# Reading a minibinder's interface with a C40 family peptidase

The surface this binder covers is made mostly of loops, with a few helix and strand residues among them. It offers aromatic rings and prolines to lean against, along with charged side chains and backbone groups for polar pairing. It belongs to a C40 family peptidase from Eggerthellaceae, and the sequence may be just one domain of that protein.

Target: MPPSGSVVDFARSQIGVPYEWGGSTPNVGLDCSGLTSWCWQQATGIWIGRTDGAQYSSARWRGPLSEAQPGDVLWTSGHVGICTSAGGGSYIHAPQPGQTVCESSWPQFVCALRW

Starting binder: MSPNIRKLLRMLRKIKKELDKGNIDEAEKLFEEFMKEVVKILKNPKVSESEKRQVVMIFYGAHAAMRGWYDAH

Backbone model:
């Protein structure tokens, strides 16, 4: 079996990694969807798409934040993160240029995505 | 509307115009300048948290515009 760990475990491993537009390299630089795609690939083997739009289109389930579970991708147009609490109240994301992968609770997402 | 927000929205409009024309090389150059301006504003301790949140939402809009072009092409 490949390395075991949850989607959330892989997201936590990247806290502190710099945001880089177009970045998909763990431990070096990630943008929002580079983080989410890497986490899902590592944890599940599922390629969820490289961009926030592709992830939205490919999701097997899309639902309200009230149904979000840890590991889901939280989505809004232009941004994604990894849900860390049921209900979507906290998440890990690569936020924007000049910052690093971090946990946040700022309410910005509109739905949850799952595969 | 703050001067920072006004400037960023002008820059975003220029990016969108170049994307609409298919000028991806120019859109990328403008997006790089846009990201530099975003970083400058977010690092400024005199800018309120409320204004910084607005800046982040504008950045996500620019992000969506750039990614939307690549997803369509």
């Amino acid at each position: 079996m490949p390395p075991s760990g949850s989607v959330v475990d892989f997201a936590r491993s990247q806290i502190g990694v710099p945001y880089e537009w177009g970045g998909s390299t763990p431990n070096v630089g990630l943008d929002c969807s580079g983080l989410t795609s890497w986490c899902w690939q590592q944890a599940t083997g599922i390629w969820i798409g490289r961009t926030d739009g592709a992830q939205y289109s490919s999701a097997r389930w899309r639902g309200p934040l009230s149904e979000a579970q840890p590991g889901d991708v939280l989505w809004t147009s232009g941004h994604v993160g990894i849900c860390t609490s049921a209900g979507g109240g906290s998440y890990i994301h690569a936020p924007q240029p000049g910052q690093t992968v971090c946990e946040s609770s700022w309410p910005q997402f509109v739905c949850a995505l799952r595969w | 509307m703050s001067p920072n927000i006004r400037k960023l929205l002008r820059m975003l409009r220029k990016i969108k115009k170049e994307l609409d024309k298919g000028n991806i090389d120019e859109a990328e150059k403008l997006f790089e300048e846009f990201m530099k301006e975003v970083v400058k504003i977010l690092k400024n301790p005199k800018v309120s948290e409320s204004e910084k949140r607005q800046v982040v939402m504008i950045f996500y809009g620019a992000h969506a515009a750039m990614r939307g072009w690549y997803d369509a092409h």

The 73-residue minibinder meets the target with its second and third helices. Every structure and outcome here comes from computation, and none is a lab measurement. Each design adds one or two swaps to the working design, meaning the best so far, and is compared with it.

## F to H at position 59

For the variant with F to H at position 59, the predicted strength of binding shrinks sharply. F59, on the binder's third helix, rests against the target's Y19, Q96 and P97, whereas histidine only grazes P95, Q96 and P97. New polar contacts from binder H63 and R67 do not compensate. This patch probably prefers a larger, greasier ring, so F59 stays.

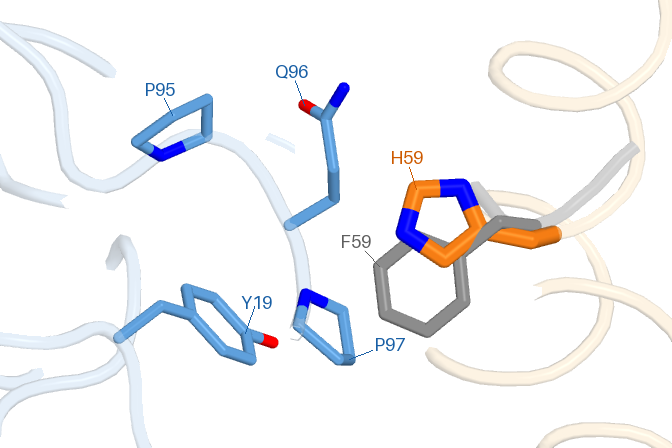
F to H at position 59 near target Y19, P95, Q96 and P97, with the old side chain gray, the new one orange and target residues blue. These views use one predicted model apiece and draw its polar contacts as dashes; the text goes by what most predictions agree on, which may be fewer bonds.

## Y to S at position 60

In this binder, Y to S at position 60 greatly reduces predicted binding. The tyrosine lies against target G78, H79 and Q108 and hydrogen bonds to the last two. With serine, the binder has no reliable modelled placement, so there are no new contacts to read. A short polar group may suit this spot poorly, and Y60 is kept.

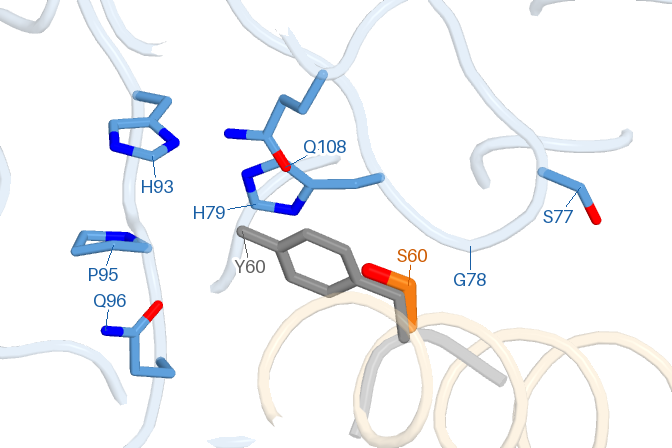
Y to S at position 60, with target G78, H79 and Q108.

## M to Y at position 35, D to Q at position 71

If we introduce M to Y at position 35 and D to Q at position 71, we can expect much looser binding. Binder Y35 touches target W21 and P97, as methionine does. Q71 trades aspartate's hydrogen bond to target T51 for contact with A54, and binder Y60 loses hold of target Q108. Either swap could be responsible, and neither is kept.

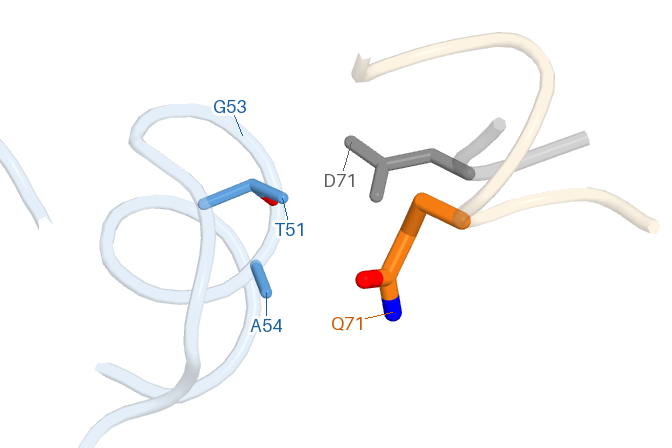
D to Q at position 71, with target T51, G53 and A54.

## R to K at position 67, Y to M at position 70

With R to K at position 67 and Y to M at position 70 in place, predicted binding is stronger than for the working design. Lysine repeats arginine's contacts: it touches target W21 and T51, forms a salt bridge with target D31 and sits near the like-charged R50. M70 reaches W21, while the tyrosine has no lasting contact. That extra cover may help, but the swaps cannot be credited separately. Both are carried forward.

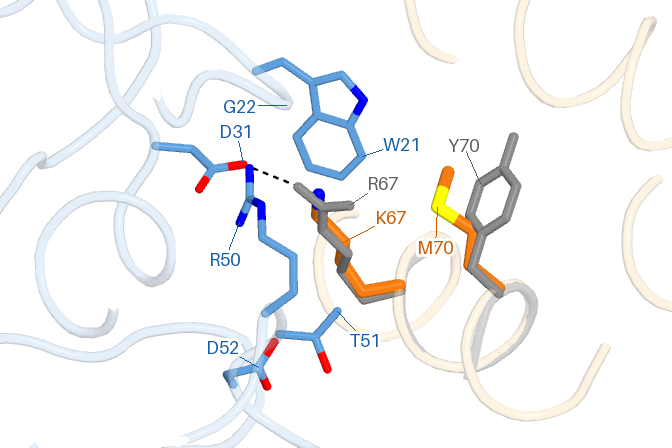
R to K at position 67 and Y to M at position 70, with target W21, D31, R50 and T51.

## Y to D at position 60

Y to D at position 60 is expected to leave this binder far less able to bind the target. As with serine, the prediction finds no convincing way to seat the binder. Aspartate is short and costly to strip of water, which may make it a poor neighbour for target G78, H79 and Q108. The tyrosine remains.

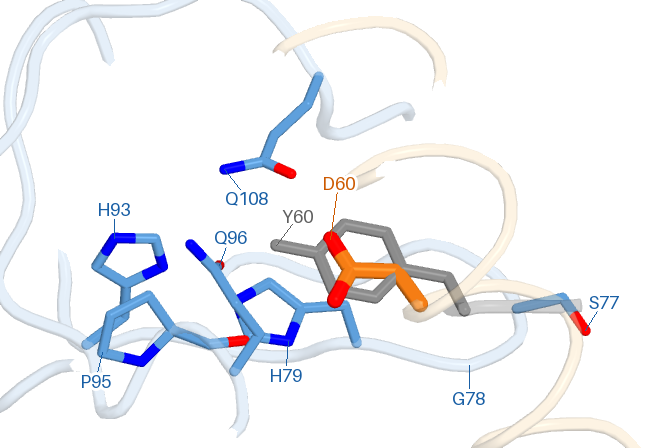
Y to D at position 60, laid onto the earlier design's pose, with target G78, H79 and Q108.

## V to A at position 55

For the variant with V to A at position 55, the predicted strength of binding persists. Neither side chain on this part of the third helix makes lasting contact with the target, so trimming it plausibly costs little. The working design is unchanged.

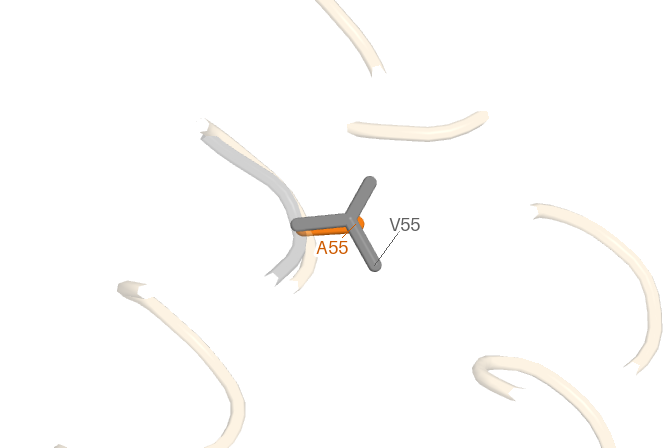
V to A at position 55, with no target residue close enough to draw.

## Y to F at position 60

In this binder, Y to F at position 60 reduces predicted binding. Phenylalanine still lies against target G78, H79 and Q108, but without the hydroxyl, the hydrogen bonds to H79 and Q108 disappear. The inference is that a ring here does better when it also satisfies these polar neighbours. Y60 stays.

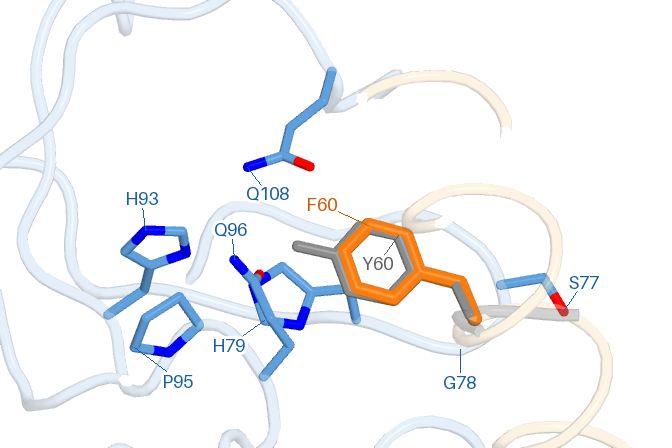
Y to F at position 60, with target G78, H79 and Q108.

## G to Q at position 61

If we introduce G to Q at position 61, we can expect tighter binding. Neither residue holds a contact with the target, so the interface does not explain the gain. Glycine tends to destabilize helices, and glutamine may steady the third helix, which carries most of the contacting residues. Q61 joins the working design.

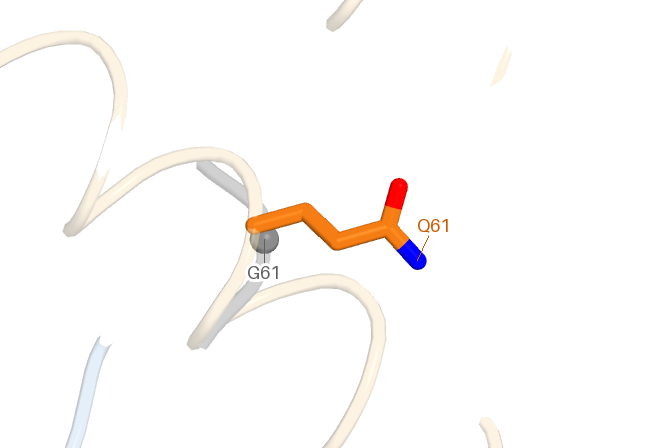
G to Q at position 61, with no target residue close enough to draw.

## K to R at position 40

With K to R at position 40 in place, predicted binding is about the same as for the working design. The swap preserves a positive charge on the second helix, and neither side chain engages the target. K40 is retained.

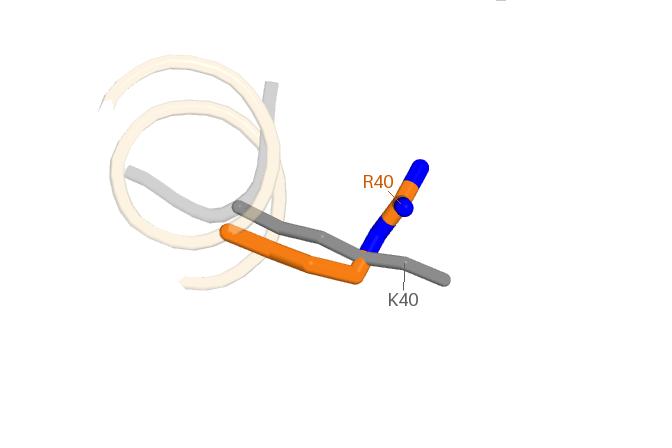
K to R at position 40, with no target residue close enough to draw.

## A to G at position 64

A to G at position 64 is expected to leave this binder less able to bind the target. Alanine brushes target S77 and G78, while glycine brushes only G78, and binder H63 loses its hydrogen bond to target D52. Removing the methyl group may loosen both the fit and the helix. The swap is dropped.

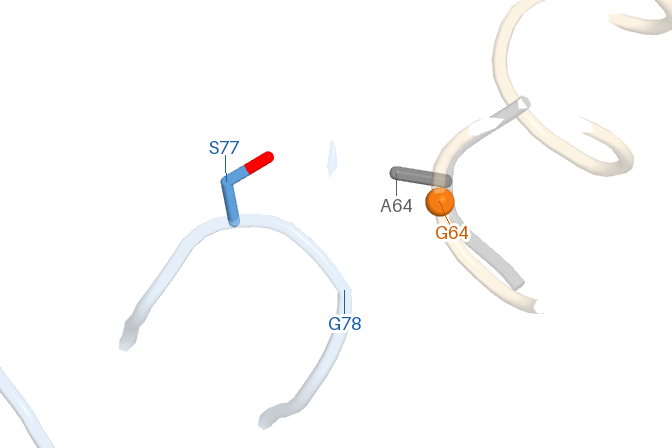
A to G at position 64, with target S77 and G78.

## Y to I at position 60, M to V at position 66

For the variant with Y to I at position 60 and M to V at position 66, the predicted strength of binding shrinks. I60 keeps contact with target G78 and H79, but loses Q108 and the hydrogen bonds. V66 still touches target W21, while binder V56 and K67 slip off W106 and T51 respectively. Both new side chains branch near the backbone, which helices tend to dislike. The blame cannot be divided, and neither is kept.

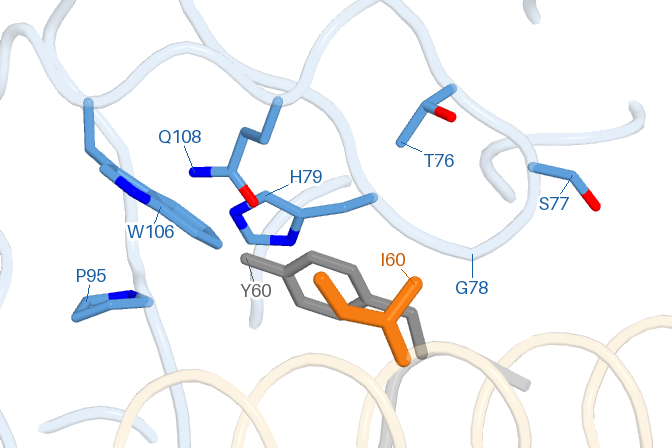
Y to I at position 60, with target G78, H79 and Q108.

## A to Y at position 64

In this binder, A to Y at position 64 reduces predicted binding. Tyrosine presses against target S77 and G78, which alanine only skims, so more contact is not automatically better. Taken with the glycine result, this suggests a close approach that suits a small, helix-friendly residue. A64 stays.

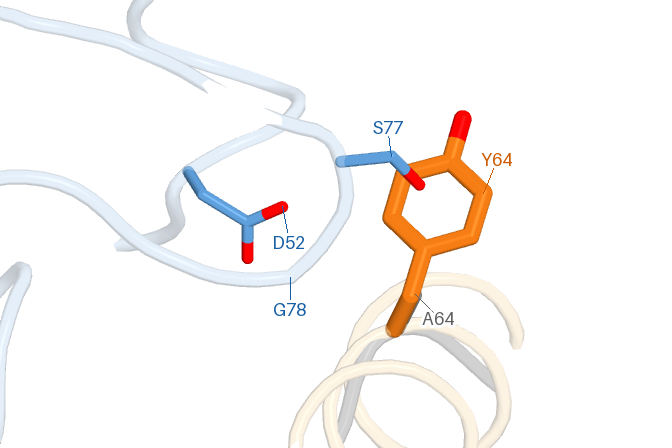
A to Y at position 64, with target D52, S77 and G78.

## H to N at position 63

If we introduce H to N at position 63, we can expect tighter binding. Histidine sits against target W21, C32 and G78, hydrogen bonding to D52 and the G78 backbone. Asparagine keeps the backbone bond and adds one to W21, giving up the rest, and binder M70 also settles against W21. A compact amide seems to match these polar partners better than a ring does. N63 is carried forward.

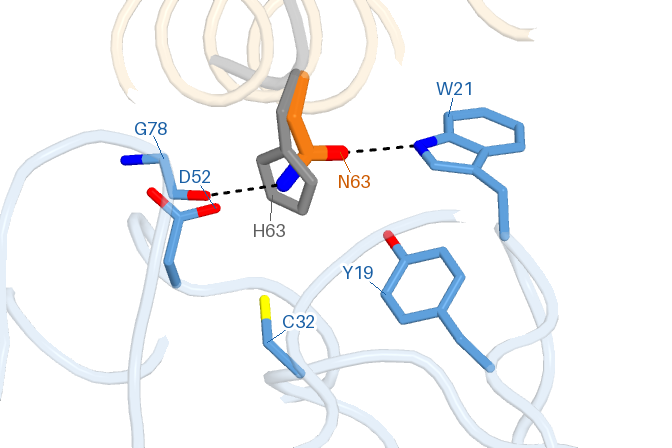
H to N at position 63, with target W21, C32, D52 and G78.

## F to A at position 59

With F to A at position 59 in place, predicted binding is far weaker than for the working design. The ring that covers target Y19, Q96 and P97 is gone, and the binder's modelled position becomes uncertain. Together with the histidine result, this points to a need for nonpolar bulk here. F59 is retained.

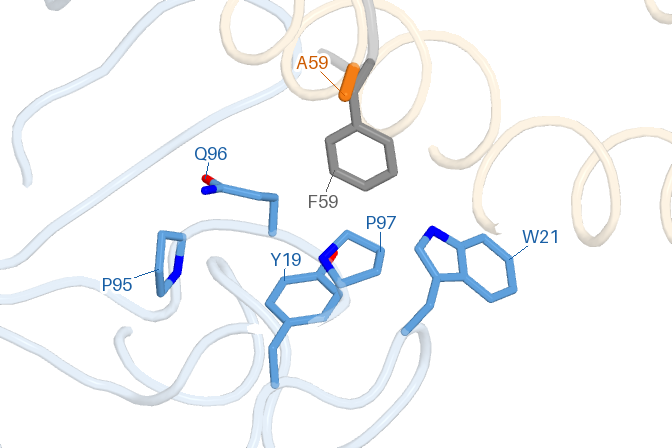
F to A at position 59, laid onto the earlier design's pose, with target Y19, Q96 and P97.

## N to Q at position 63, D to T at position 71

N to Q at position 63 with D to T at position 71 is expected to leave this binder less able to bind the target. Q63 keeps the bond to the target's G78 backbone but shifts its other hydrogen bond from W21 to Y19. T71 still bonds to target T51, though with less surface contact. New hydrogen bonds appear elsewhere, while binder V56 leaves Q96 and Y60 leaves G78. The longer amide may nudge the helix, but either swap could be the cause. Both are dropped.

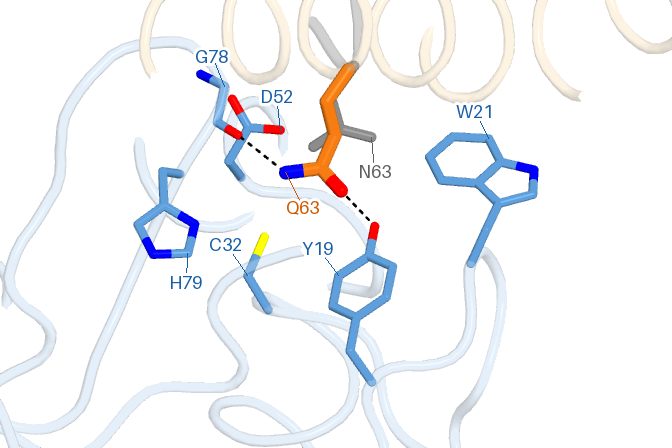
N to Q at position 63, with target Y19, W21 and G78.

## V to I at position 39

For the variant with V to I at position 39, the predicted strength of binding persists. Both side chains reach from the second helix to target P97, and the extra carbon finds no new partner. The working design keeps valine.

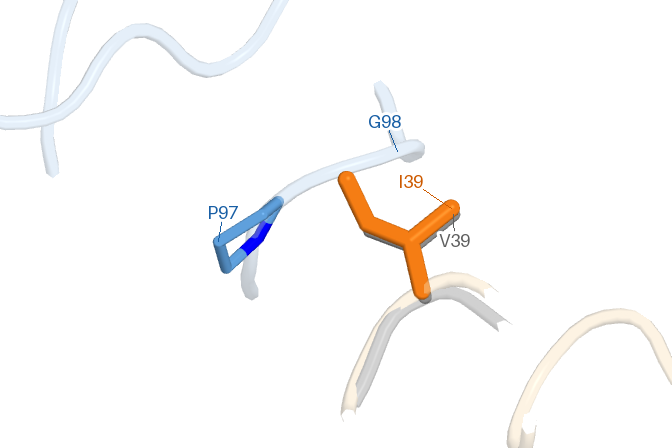
V to I at position 39, with target P97 and G98.

## V to A at position 56, Y to A at position 60

In this binder, V to A at position 56 with Y to A at position 60 does not appreciably alter predicted binding. A56 keeps target W106 but loses Q96, and A60 touches only G78, with no hydrogen bonds. Meanwhile, binder V39 and L42 gain target G98 and Q99 respectively.

The contacts do not fully explain this, given the other results at position 60. Perhaps two small side chains let the binder settle differently, or the Q61 and N63 now present make tyrosine less necessary. Neither swap is adopted.

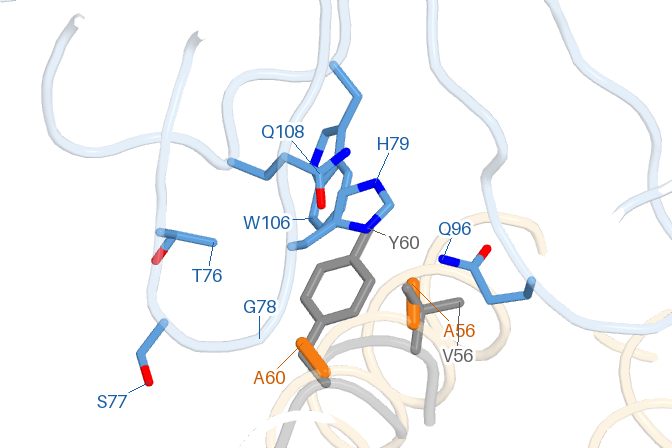
V to A at position 56 and Y to A at position 60, with target G78, H79, Q96, W106 and Q108.

## F to M at position 31

If we introduce F to M at position 31, we can expect steady binding. Either side chain rests on target W21, and in the methionine variant binder F59 reaches that ring too. Nonpolar cover seems sufficient here, aromatic or not. The binder keeps F31.

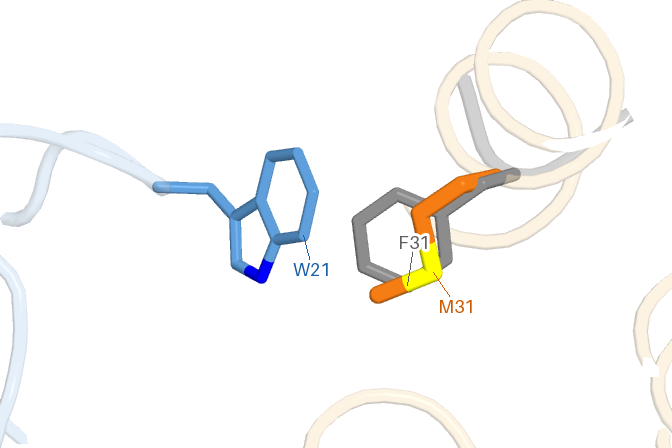
F to M at position 31, with target W21.

## M to E at position 70

With M to E at position 70 in place, predicted binding is about the same as for the working design. Glutamate gives up target W21 and only skims T51. Methionine's contact therefore looks dispensable at this stage, which cautions against crediting it for the earlier paired gain. M70 stays.

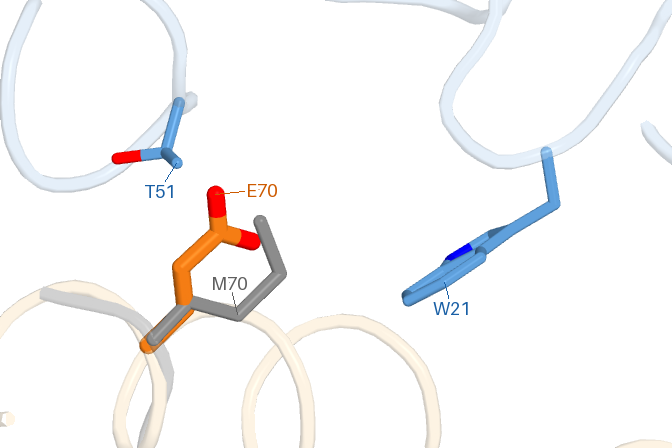
M to E at position 70, with target W21 and T51.

## What this target wants

The best design combines G to Q at position 61, H to N at position 63, R to K at position 67 and Y to M at position 70. It is predicted to bind far better than the starting binder, with a confidently modelled interface.

Final binder: MSPNIRKLLRMLRKIKKELDKGNIDEAEKLFEEFMKEVVKILKNPKVSESEKRQVVMIFYQANAAMKGWMDAH

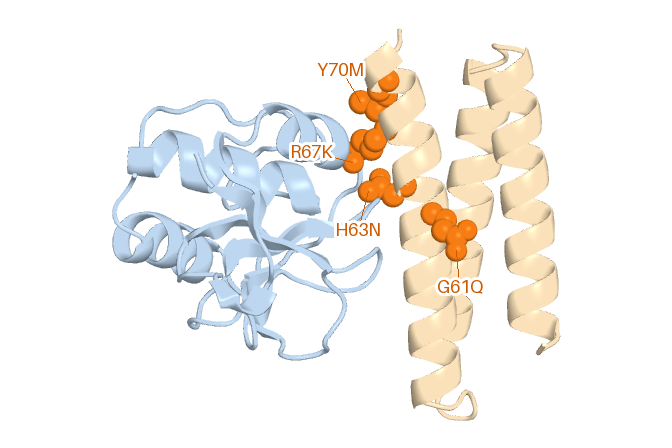
The whole final complex, with the target pale blue, the binder pale orange and side chains that differ from the start as orange spheres.

The predictions favor a large nonpolar ring at binder position 59, over target Y19, Q96 and P97, and a compact amide at 63, bonding to W21 and the G78 backbone. At 60 they favor tyrosine, bonding to target H79 and Q108, although alanine is tolerated alongside A56. They also prefer alanine at 64 and glutamine over glycine at 61, possibly for a steadier helix.

Around that core, binder F31, M35 and M66 cover target W21, while R53, V56 and M57 meet W106. Binder K67 pairs with target D31, and D71 bonds to T51, though none of these is tested alone except F31. Positions 31, 39, 40, 55 and 70 each accept the swap tried on its own.

The predictions argue against histidine or alanine at 59, against serine, aspartate or phenylalanine at 60, and against glycine or tyrosine at 64.